The bacterial ribonuclease VapC posed a problem of mixed chemistry. Its largely helical binding site set aliphatic and aromatic side chains among acids, arginines and glutamines, so a binder had to cover greasy surface without burying charged or polar groups unpartnered.

Target sequence: MALLVDTCGWIEWLTDDTLAESFRPYLENIDRLVVPTAIQFELYKWVCRERDSEQALRVIALTEQGRVIPLSTALALYAAELAIEHKLSFADAIIYATARQADVQLVTSDDHFEGLPWVIYFPKKPRGEGPLAD

Starting design, a 93-residue minibinder: KIKWKNLLDKFGIVLSGRDPSRSKERLARAIKKLDELLANGNDPMAKKLAKIIYYMAKINGFKLEEFLKTQNVSDKAYELLLKVIKEAEEEEQ

Predicted complex (target, then binder):
């Protein structure tokens, strides 16, 4: 089953944060994922800032295992209509529009998508809830 | 502190058992894009894409140098990819 994992889900999985186990089943099937280039932008920027450009390129190579969808004119216009309708930010609207155009569900912990159609939503957890190895 | 290198290497090993035909198609498409970038004089982006291509091959357990023998790649792209391979292999030692 094809899905779109939002940027927050990629980050949870990559950093083994509190929701990593919630996103892991979807990310273990990366070749079935839809990946908007908007998410590649957010991941590259985030990893460059938090680590370095080499690690960021490795993360981008992981996303290339999925079906990468660039922002076309048609998709951009559709995203704009969804942004107006649902009061979504620029990036969120492109991500949601990409999922709708590809006829896949969006998996996210971003509460801006909570309650929207075709969204699998995991609420964020406070840090420190995960098991401790010590 | 999170050790990113260990996480990415671990997941790369886990992903290596996937359908190679789809991964090969994606790799071939990326190489064609590399040719286009170099033909258009977009060398900074071509360098980034060449590194991405190397990591894509590594994640899937493909030896990129051997895969390139099966592809119709420009001389410019071939030379850039060989340079990236050599640089990456030297860093692993």
């Amino acid at each position: 089953m094809a899905l779109l994992v939002d940027t927050c889900g990629w980050i949870e999985w990559l950093t083994d944060d509190t929701l990593a186990e919630s996103f892991r089943p979807y990310l273990e099937n990366i070749d079935r994922l839809v990946v908007p280039t908007a998410i590649q932008f957010e991941l590259y920027k985030w990893v460059c800032r938090e680590r370095d450009s080499e690690q960021a390129l490795r993360v981008i190579a992981l996303t290339e295992q999925g079906r990468v969808i660039p922002l076309s004119t048609a998709l951009a216009l559709y995203a704009a209509e969804l942004a107006i309708e649902h009061k979504l930010s620029f990036a969120d609207a492109i991500i949601y529009a990409t999922a709708r155009q590809a006829d896949v569900q969006l998996v996210t912990s971003d509460d801006h998508f909570e309650g929207l159609p075709w969204v699998i939503y995991f609420p964020k957890k406070p840090r420190g809830e995960g098991p401790l190895a010590d | 502190k999170i050790k990113w290198k260990n996480l990415l290497d671990k997941f790369g090993i886990v992903l290596s058992g996937r359908d190679p035909s789809r991964s090969k198609e994606r790799l071939a498409r990326a190489i064609k894009k590399l040719d286009e970038l170099l033909a258009n004089g977009n060398d900074p982006m071509a360098k980034k894409l060449a590194k991405i291509i190397y990591y894509m091959a590594k994640i899937n357990g493909f030896k990129l140098e051997e895969f390139l023998k099966t592809q119709n790649v420009s001389d410019k792209a071939y030379e850039l990819l060989l340079k990236v391979i050599k640089e990456a292999e030297e860093e692993e030692q």

All structures and binding effects here were computed rather than measured, and may be mistaken. Each mutant was built on the current lead, initially the starting design.

## L7M+L8I+I59V

L7M+L8I+I59V scored below the starting design. In binder helix 3, I59 had rested against target A61 and L62, whereas the shorter valine only grazed L62. In helix 1, M7 made glancing contacts and I8 no lasting ones. Lost packing at 59 was a plausible cause, although that mutation was never tested alone.

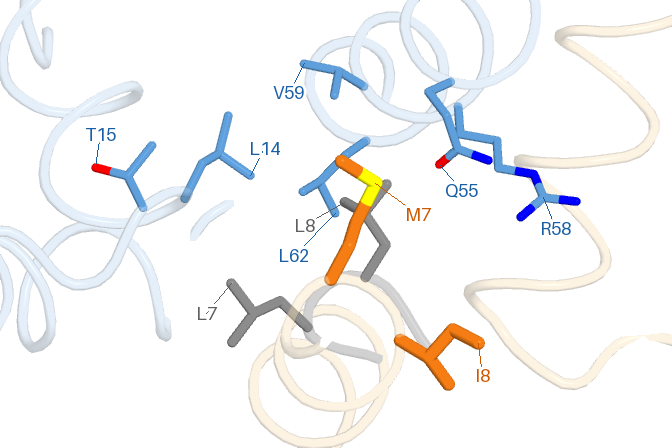
L7M and L8I near target L14, Q55 and V59, with old side chains gray, new ones orange and target residues blue. Dashes in these pictures mark polar contacts in a single prediction; the text follows the consensus of the predictions, so the two can differ.

## I2L+L8R+K51H

Predicted binding was essentially unchanged by I2L+L8R+K51H, and the current lead stayed. Binder H51 lay against target L57 as lysine had, suggesting that this contact did not require lysine. Leucine at 2 loosened contact with target T15 and lost the backbone hydrogen bond to target R51, while binder L7 gained packing on target R58.

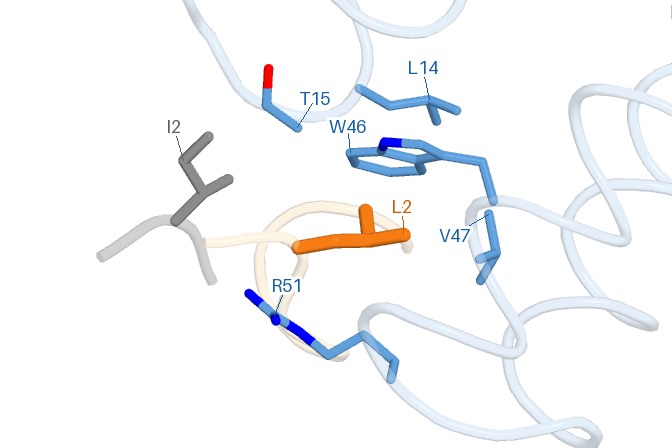
I2L near target T15 and R51, with the old binder overlaid on the new pose.

## I52S+Y55P

I52S+Y55P was far less likely to bind, by the model, which could not place it reliably. Binder I52 had covered target L57, I60 and A61, while Y55 had lain across E54, L57 and R58, hydrogen-bonding to E54. Serine offered little nonpolar surface, and proline removed the ring and probably disturbed helix 3.

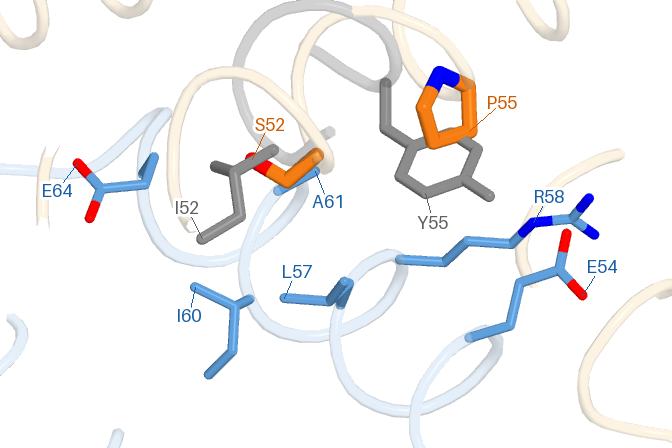
I52S and Y55P beside target E54, L57, I60 and A61.

## R18F+K48E+E91D

R18F+K48E+E91D was predicted to diminish binding sharply. No dependable pose emerged, and the old contacts explained little: binder R18 had only brushed target D31, and K48 target Y44 and L57. Reversing the charge at 48 may have hurt, while D91 preserved an acid at a position already near target E54.

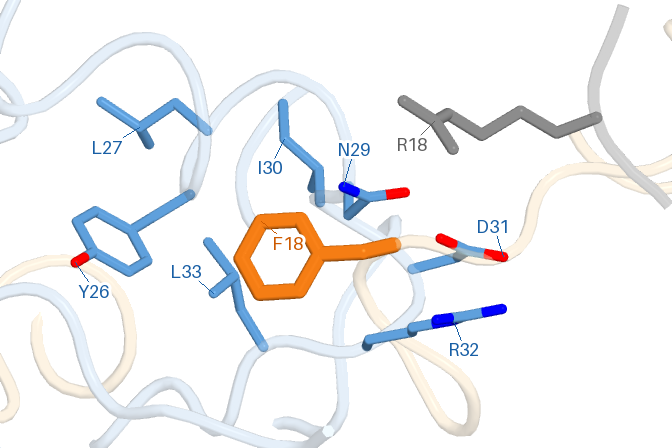
R18F near target I30 and D31, with the mutant laid onto the earlier pose.

## I2E+F11Q+Y55E

With I2E+F11Q+Y55E, predicted binding was greatly reduced. Binder E55 formed a salt bridge with target R58 but gave up the tyrosine's contacts with E54 and L57, and binder E2 let go of target T15 and R51. The new ion pair apparently could not repay the combined losses.

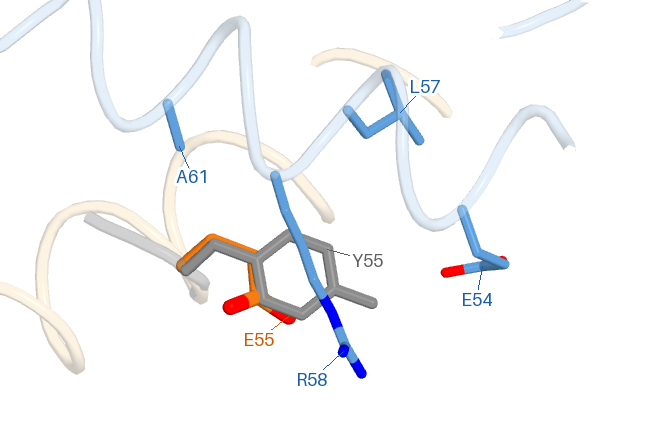
Y55E among target E54, L57 and R58.

## L15I+K51P

L15I+K51P scored far below the current lead. Binder P51 still touched target L57, and position 15 remained out of steady contact, so the contacts did not explain the drop. The likelier trouble was backbone geometry, since proline lacks the amide hydrogen needed within a helix.

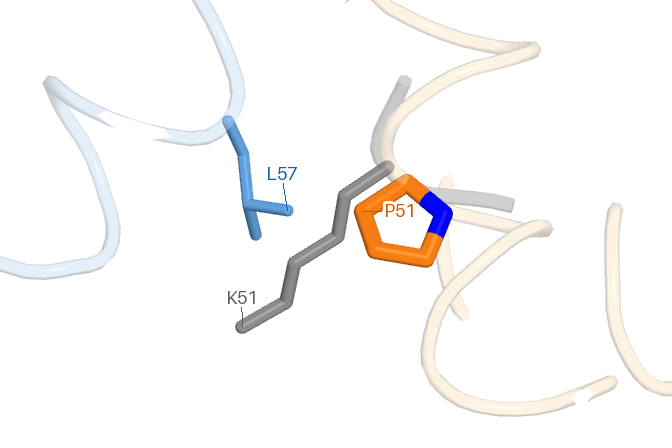
K51P beside target L57.

## L15I+K48F

L15I+K48F was predicted to be harmful. The new ring at binder position 48 merely skimmed target Y44. Helix 1 gained contacts through F11 and V14, but binder I52 came away from target L57 and A61, possibly trading central packing for less useful contacts.

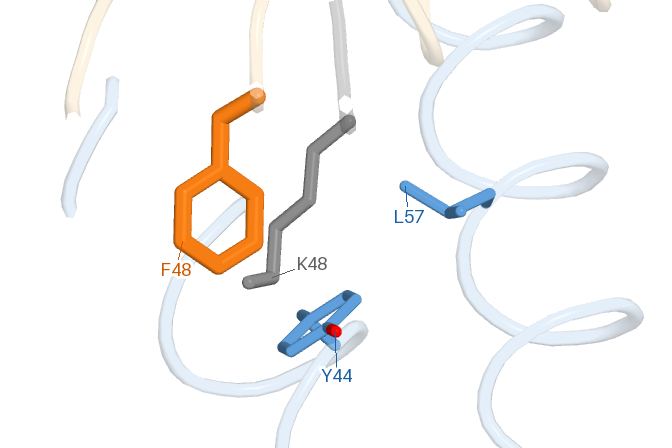
K48F near target Y44 and L57.

## K5H+I52H

The model rated K5H+I52H much less likely to bind. It found no convincing arrangement for the complex. Binder K5 had made no lasting contact, so suspicion fell on I52H, which offered a polar ring to the nonpolar patch of target L57, I60 and A61.

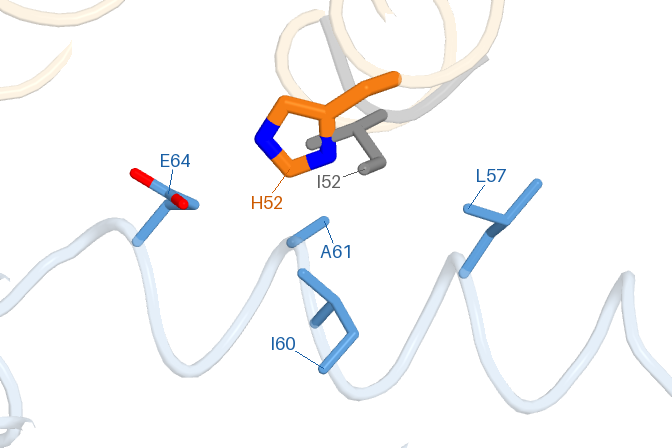
I52H beside target L57, I60 and A61.

## R18W+K48Y

R18W+K48Y reduced predicted binding. Binder W18 spread over target I30, D31 and Q65, while Y48 hardly reached target Y44. Meanwhile, binder I52 lost its packing on target A61, and binder R26 on target G66. As in the K48F mutant, gains elsewhere may have come at the expense of I52.

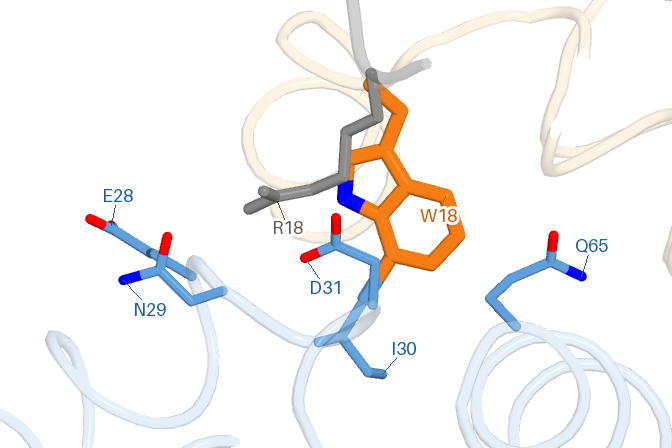
R18W near target I30, D31 and Q65.

## I2L+K51N+Y55H

I2L+K51N+Y55H was predicted to be very harmful. Binder H55 kept contact with target R58 but not E54 or L57, and binder N51 scarcely reached L57. Although binder L2 settled against target T15 and D17, uncovering L57 and losing the E54 hydrogen bond probably mattered more.

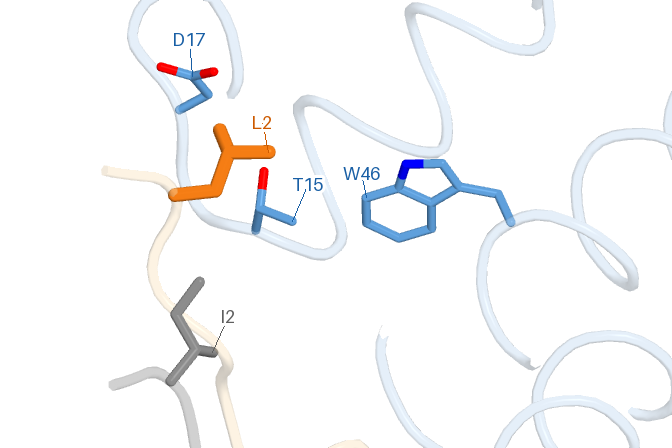
I2L near target T15, D17 and W46, with the old binder overlaid on the new pose.

## L8A+F11Y+S23D

L8A+F11Y+S23D was predicted to be harmless, but was not carried forward. Binder Y11 picked up target L62, and D23 grazed target Q65 as serine had, while binder R26 lost packing on target G66. Position 8 again made no stable contact, which might explain its tolerance of both alanine and arginine.

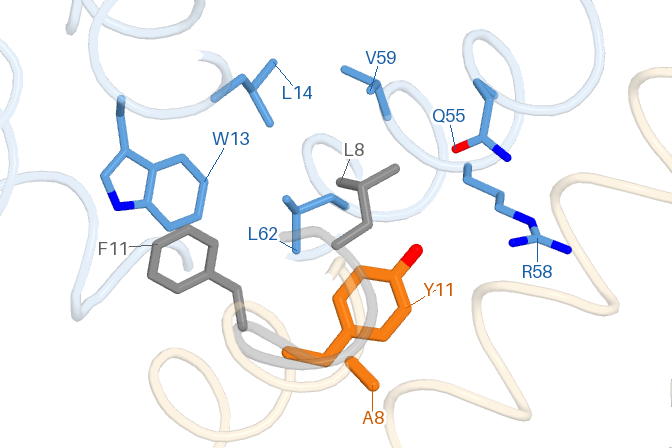
F11Y and L8A near target R58, V59 and L62.

## K5E+F11Y+K48R

K5E+F11Y+K48R scored below the current lead. This time binder Y11 leaned on target W13, while E5 brushed target Q55 and R48 kept the lysine's light contacts. Nothing in these contacts clearly accounted for the decline.

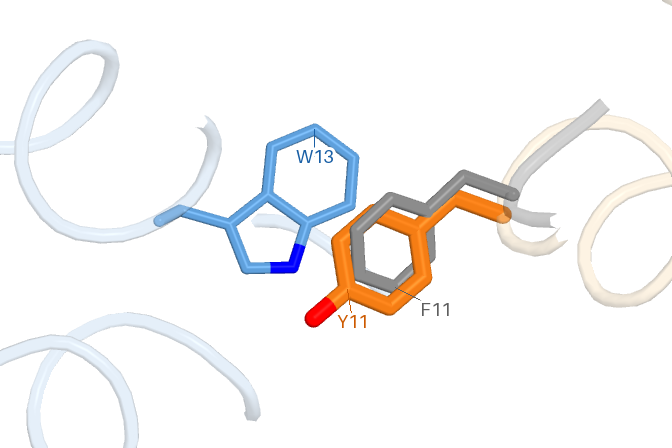
F11Y beside target W13.

## N6R+R18L

Predicted binding was improved by N6R+R18L, which became the current lead. Where binder R18 had only skimmed target D31, leucine nestled against D31 and Q65. Binder R22 formed a salt bridge with that aspartate, and V14 met target W13. R6 had no steady partner, so a better-seated loop at 18 seemed the likelier explanation, though neither mutation was isolated.

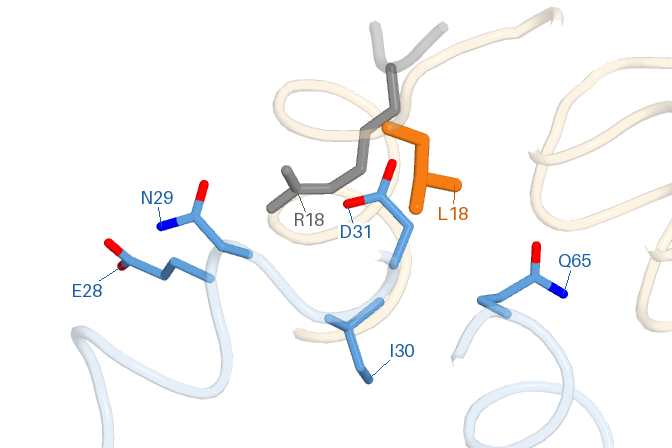
R18L near target I30, D31 and Q65.

## W4R+L7I+E25Q

W4R+L7I+E25Q was predicted to boost binding and took over as the current lead. Binder position 4 surrendered the tryptophan's packing on target T15, W46, V47 and R51. However, position 7 moved from target Q55 and V59 onto L14, V47 and R51, and binder K5 gained a backbone hydrogen bond to R51. This rearrangement may have outweighed the lost ring. Binder Q25 made no lasting contact.

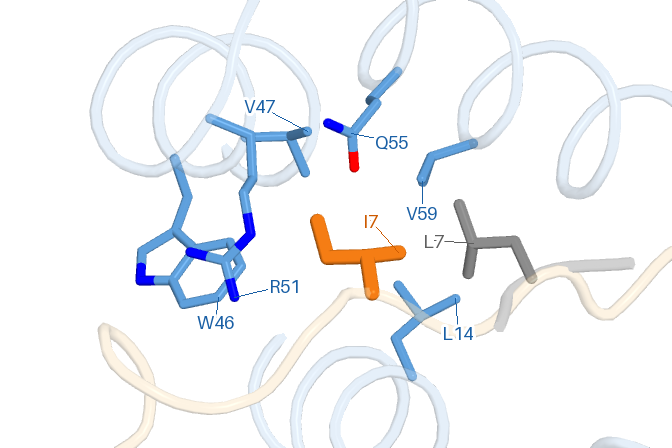
L7I near target L14, V47 and R51, with the old binder overlaid on the new pose.

## S23A+N40Q+E90P

S23A+N40Q+E90P was less likely to bind, by the model. Binder position 23 lost its faint touch on target Q65, and binder R26 lost a hydrogen bond to the backbone of target D31. Neither 40 nor 90 steadily contacted the target, although proline could have frayed helix 5.

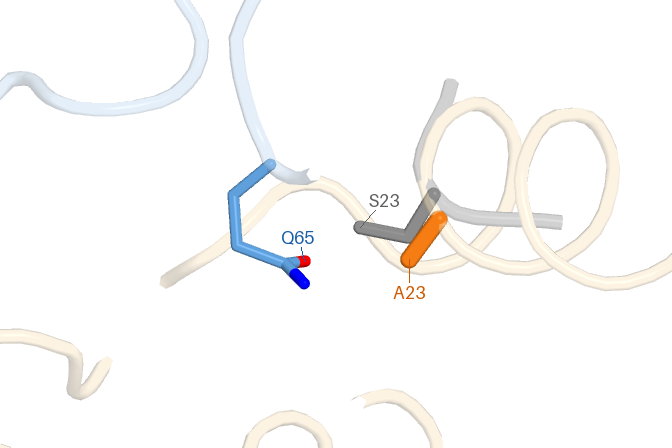
S23A near target Q65.

## I2L+K3S+S74P

I2L+K3S+S74P scored above the current lead and replaced it. Binder I2 had by then lost steady contact, whereas leucine fitted against target L14, W46, V47 and R51, much of the patch W4 had vacated. Binder R6 also gained a salt bridge to target D16, while S3 and P74 made little or no contact. I2L had appeared in two mutants that brought no gain, so any benefit probably depended on its neighbors.

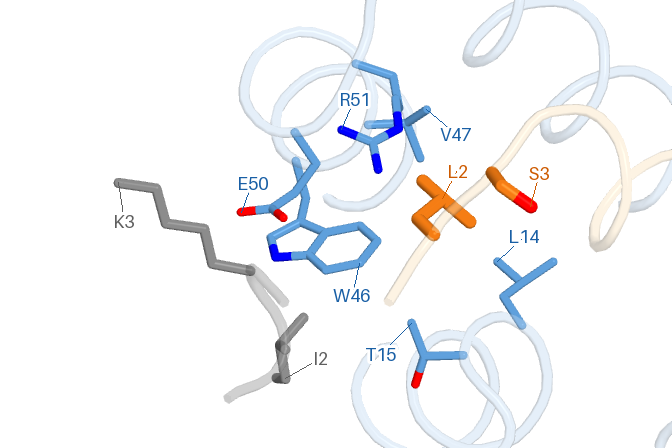
I2L and K3S near target L14, W46, V47 and R51, with the old binder overlaid on the new pose.

## K1N+S23A+D75G

K1N+S23A+D75G was predicted to diminish binding. The pose shifted, and binder L2 left target L14, W46 and V47, although binder I7 reached target W46 and R51. The replaced residues had made glancing contacts at most, so the effect was probably indirect.

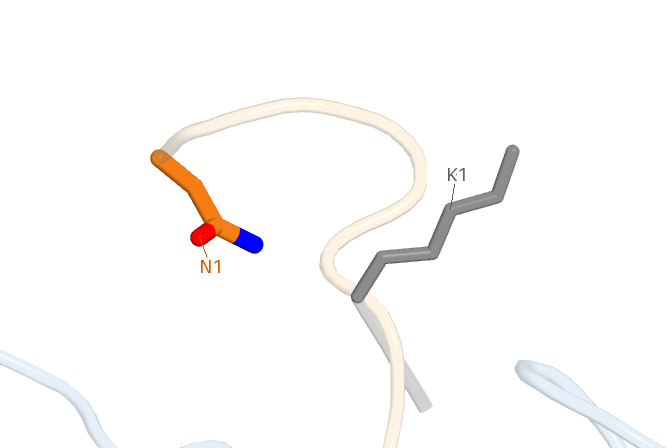
K1N, with the old binder overlaid on the new pose and no target residue near enough to draw.

## R22K+Y55E+M56I

Predicted binding fell steeply with R22K+Y55E+M56I. Binder I56 kept the methionine's contacts with target A61 and E64, and K22 lost only a light touch on target D31. Binder E55 retained target R58 but again lost E54 and L57. Replacing the ring with an acid near target E54 seemed the most likely cause.

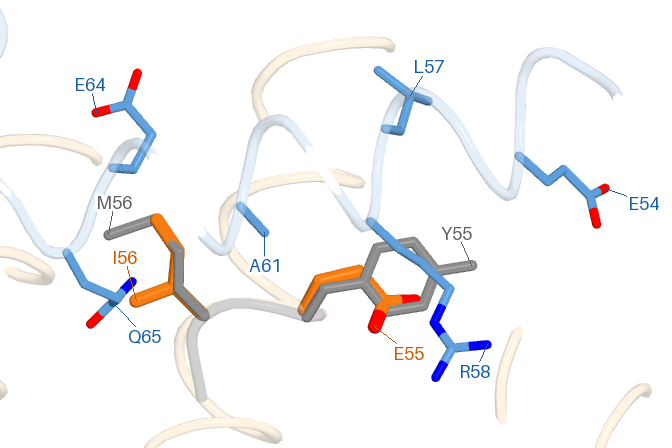
Y55E and M56I near target E54, R58, A61 and E64.

## The resulting design

The best design was the I2L+K3S+S74P mutant, which also carried N6R+R18L and W4R+L7I+E25Q. It scored far above the start, with a confidently modelled interface.

Final sequence: KLSRKRILDKFGIVLSGLDPSRSKQRLARAIKKLDELLANGNDPMAKKLAKIIYYMAKINGFKLEEFLKTQNVPDKAYELLLKVIKEAEEEEQ

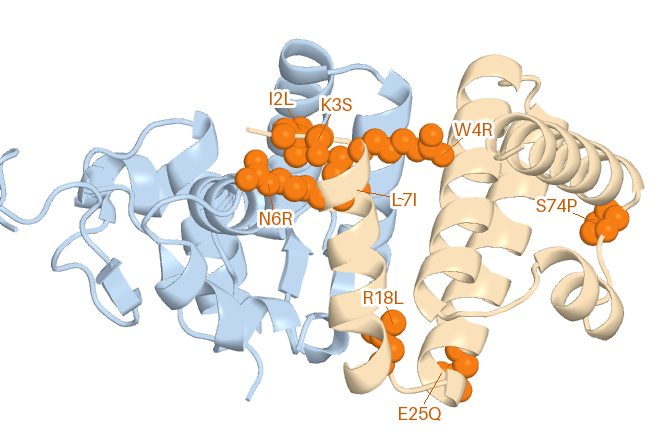
The final complex, with the target pale blue, the binder pale orange and side chains changed from the start as orange spheres.

The predictions favored keeping the face of binder helix 3 intact: a branched nonpolar I52 on target L57, I60 and A61, an aromatic Y55 able to hydrogen-bond to target E54, and nonpolar M56 and I59 around target A61. Binder R26 and N60 bordered this core with hydrogen bonds at target Q65.

Farther out, they favored leucine at binder position 18 against target D31 and Q65 and, once the neighboring residues had changed, leucine at 2 against target L14, W46 and V47. Helix 1 added nonpolar packing through I7, F11 and V14, while its basic R6 and K10 paired with target D16.

They disfavored proline in helix 3, polar residues at 52 and every tested replacement of Y55. Mutants altered at K48 or carrying S23A also fared worse, for less evident reasons. Because mutations always came in groups, each of these single-position preferences remained an inference.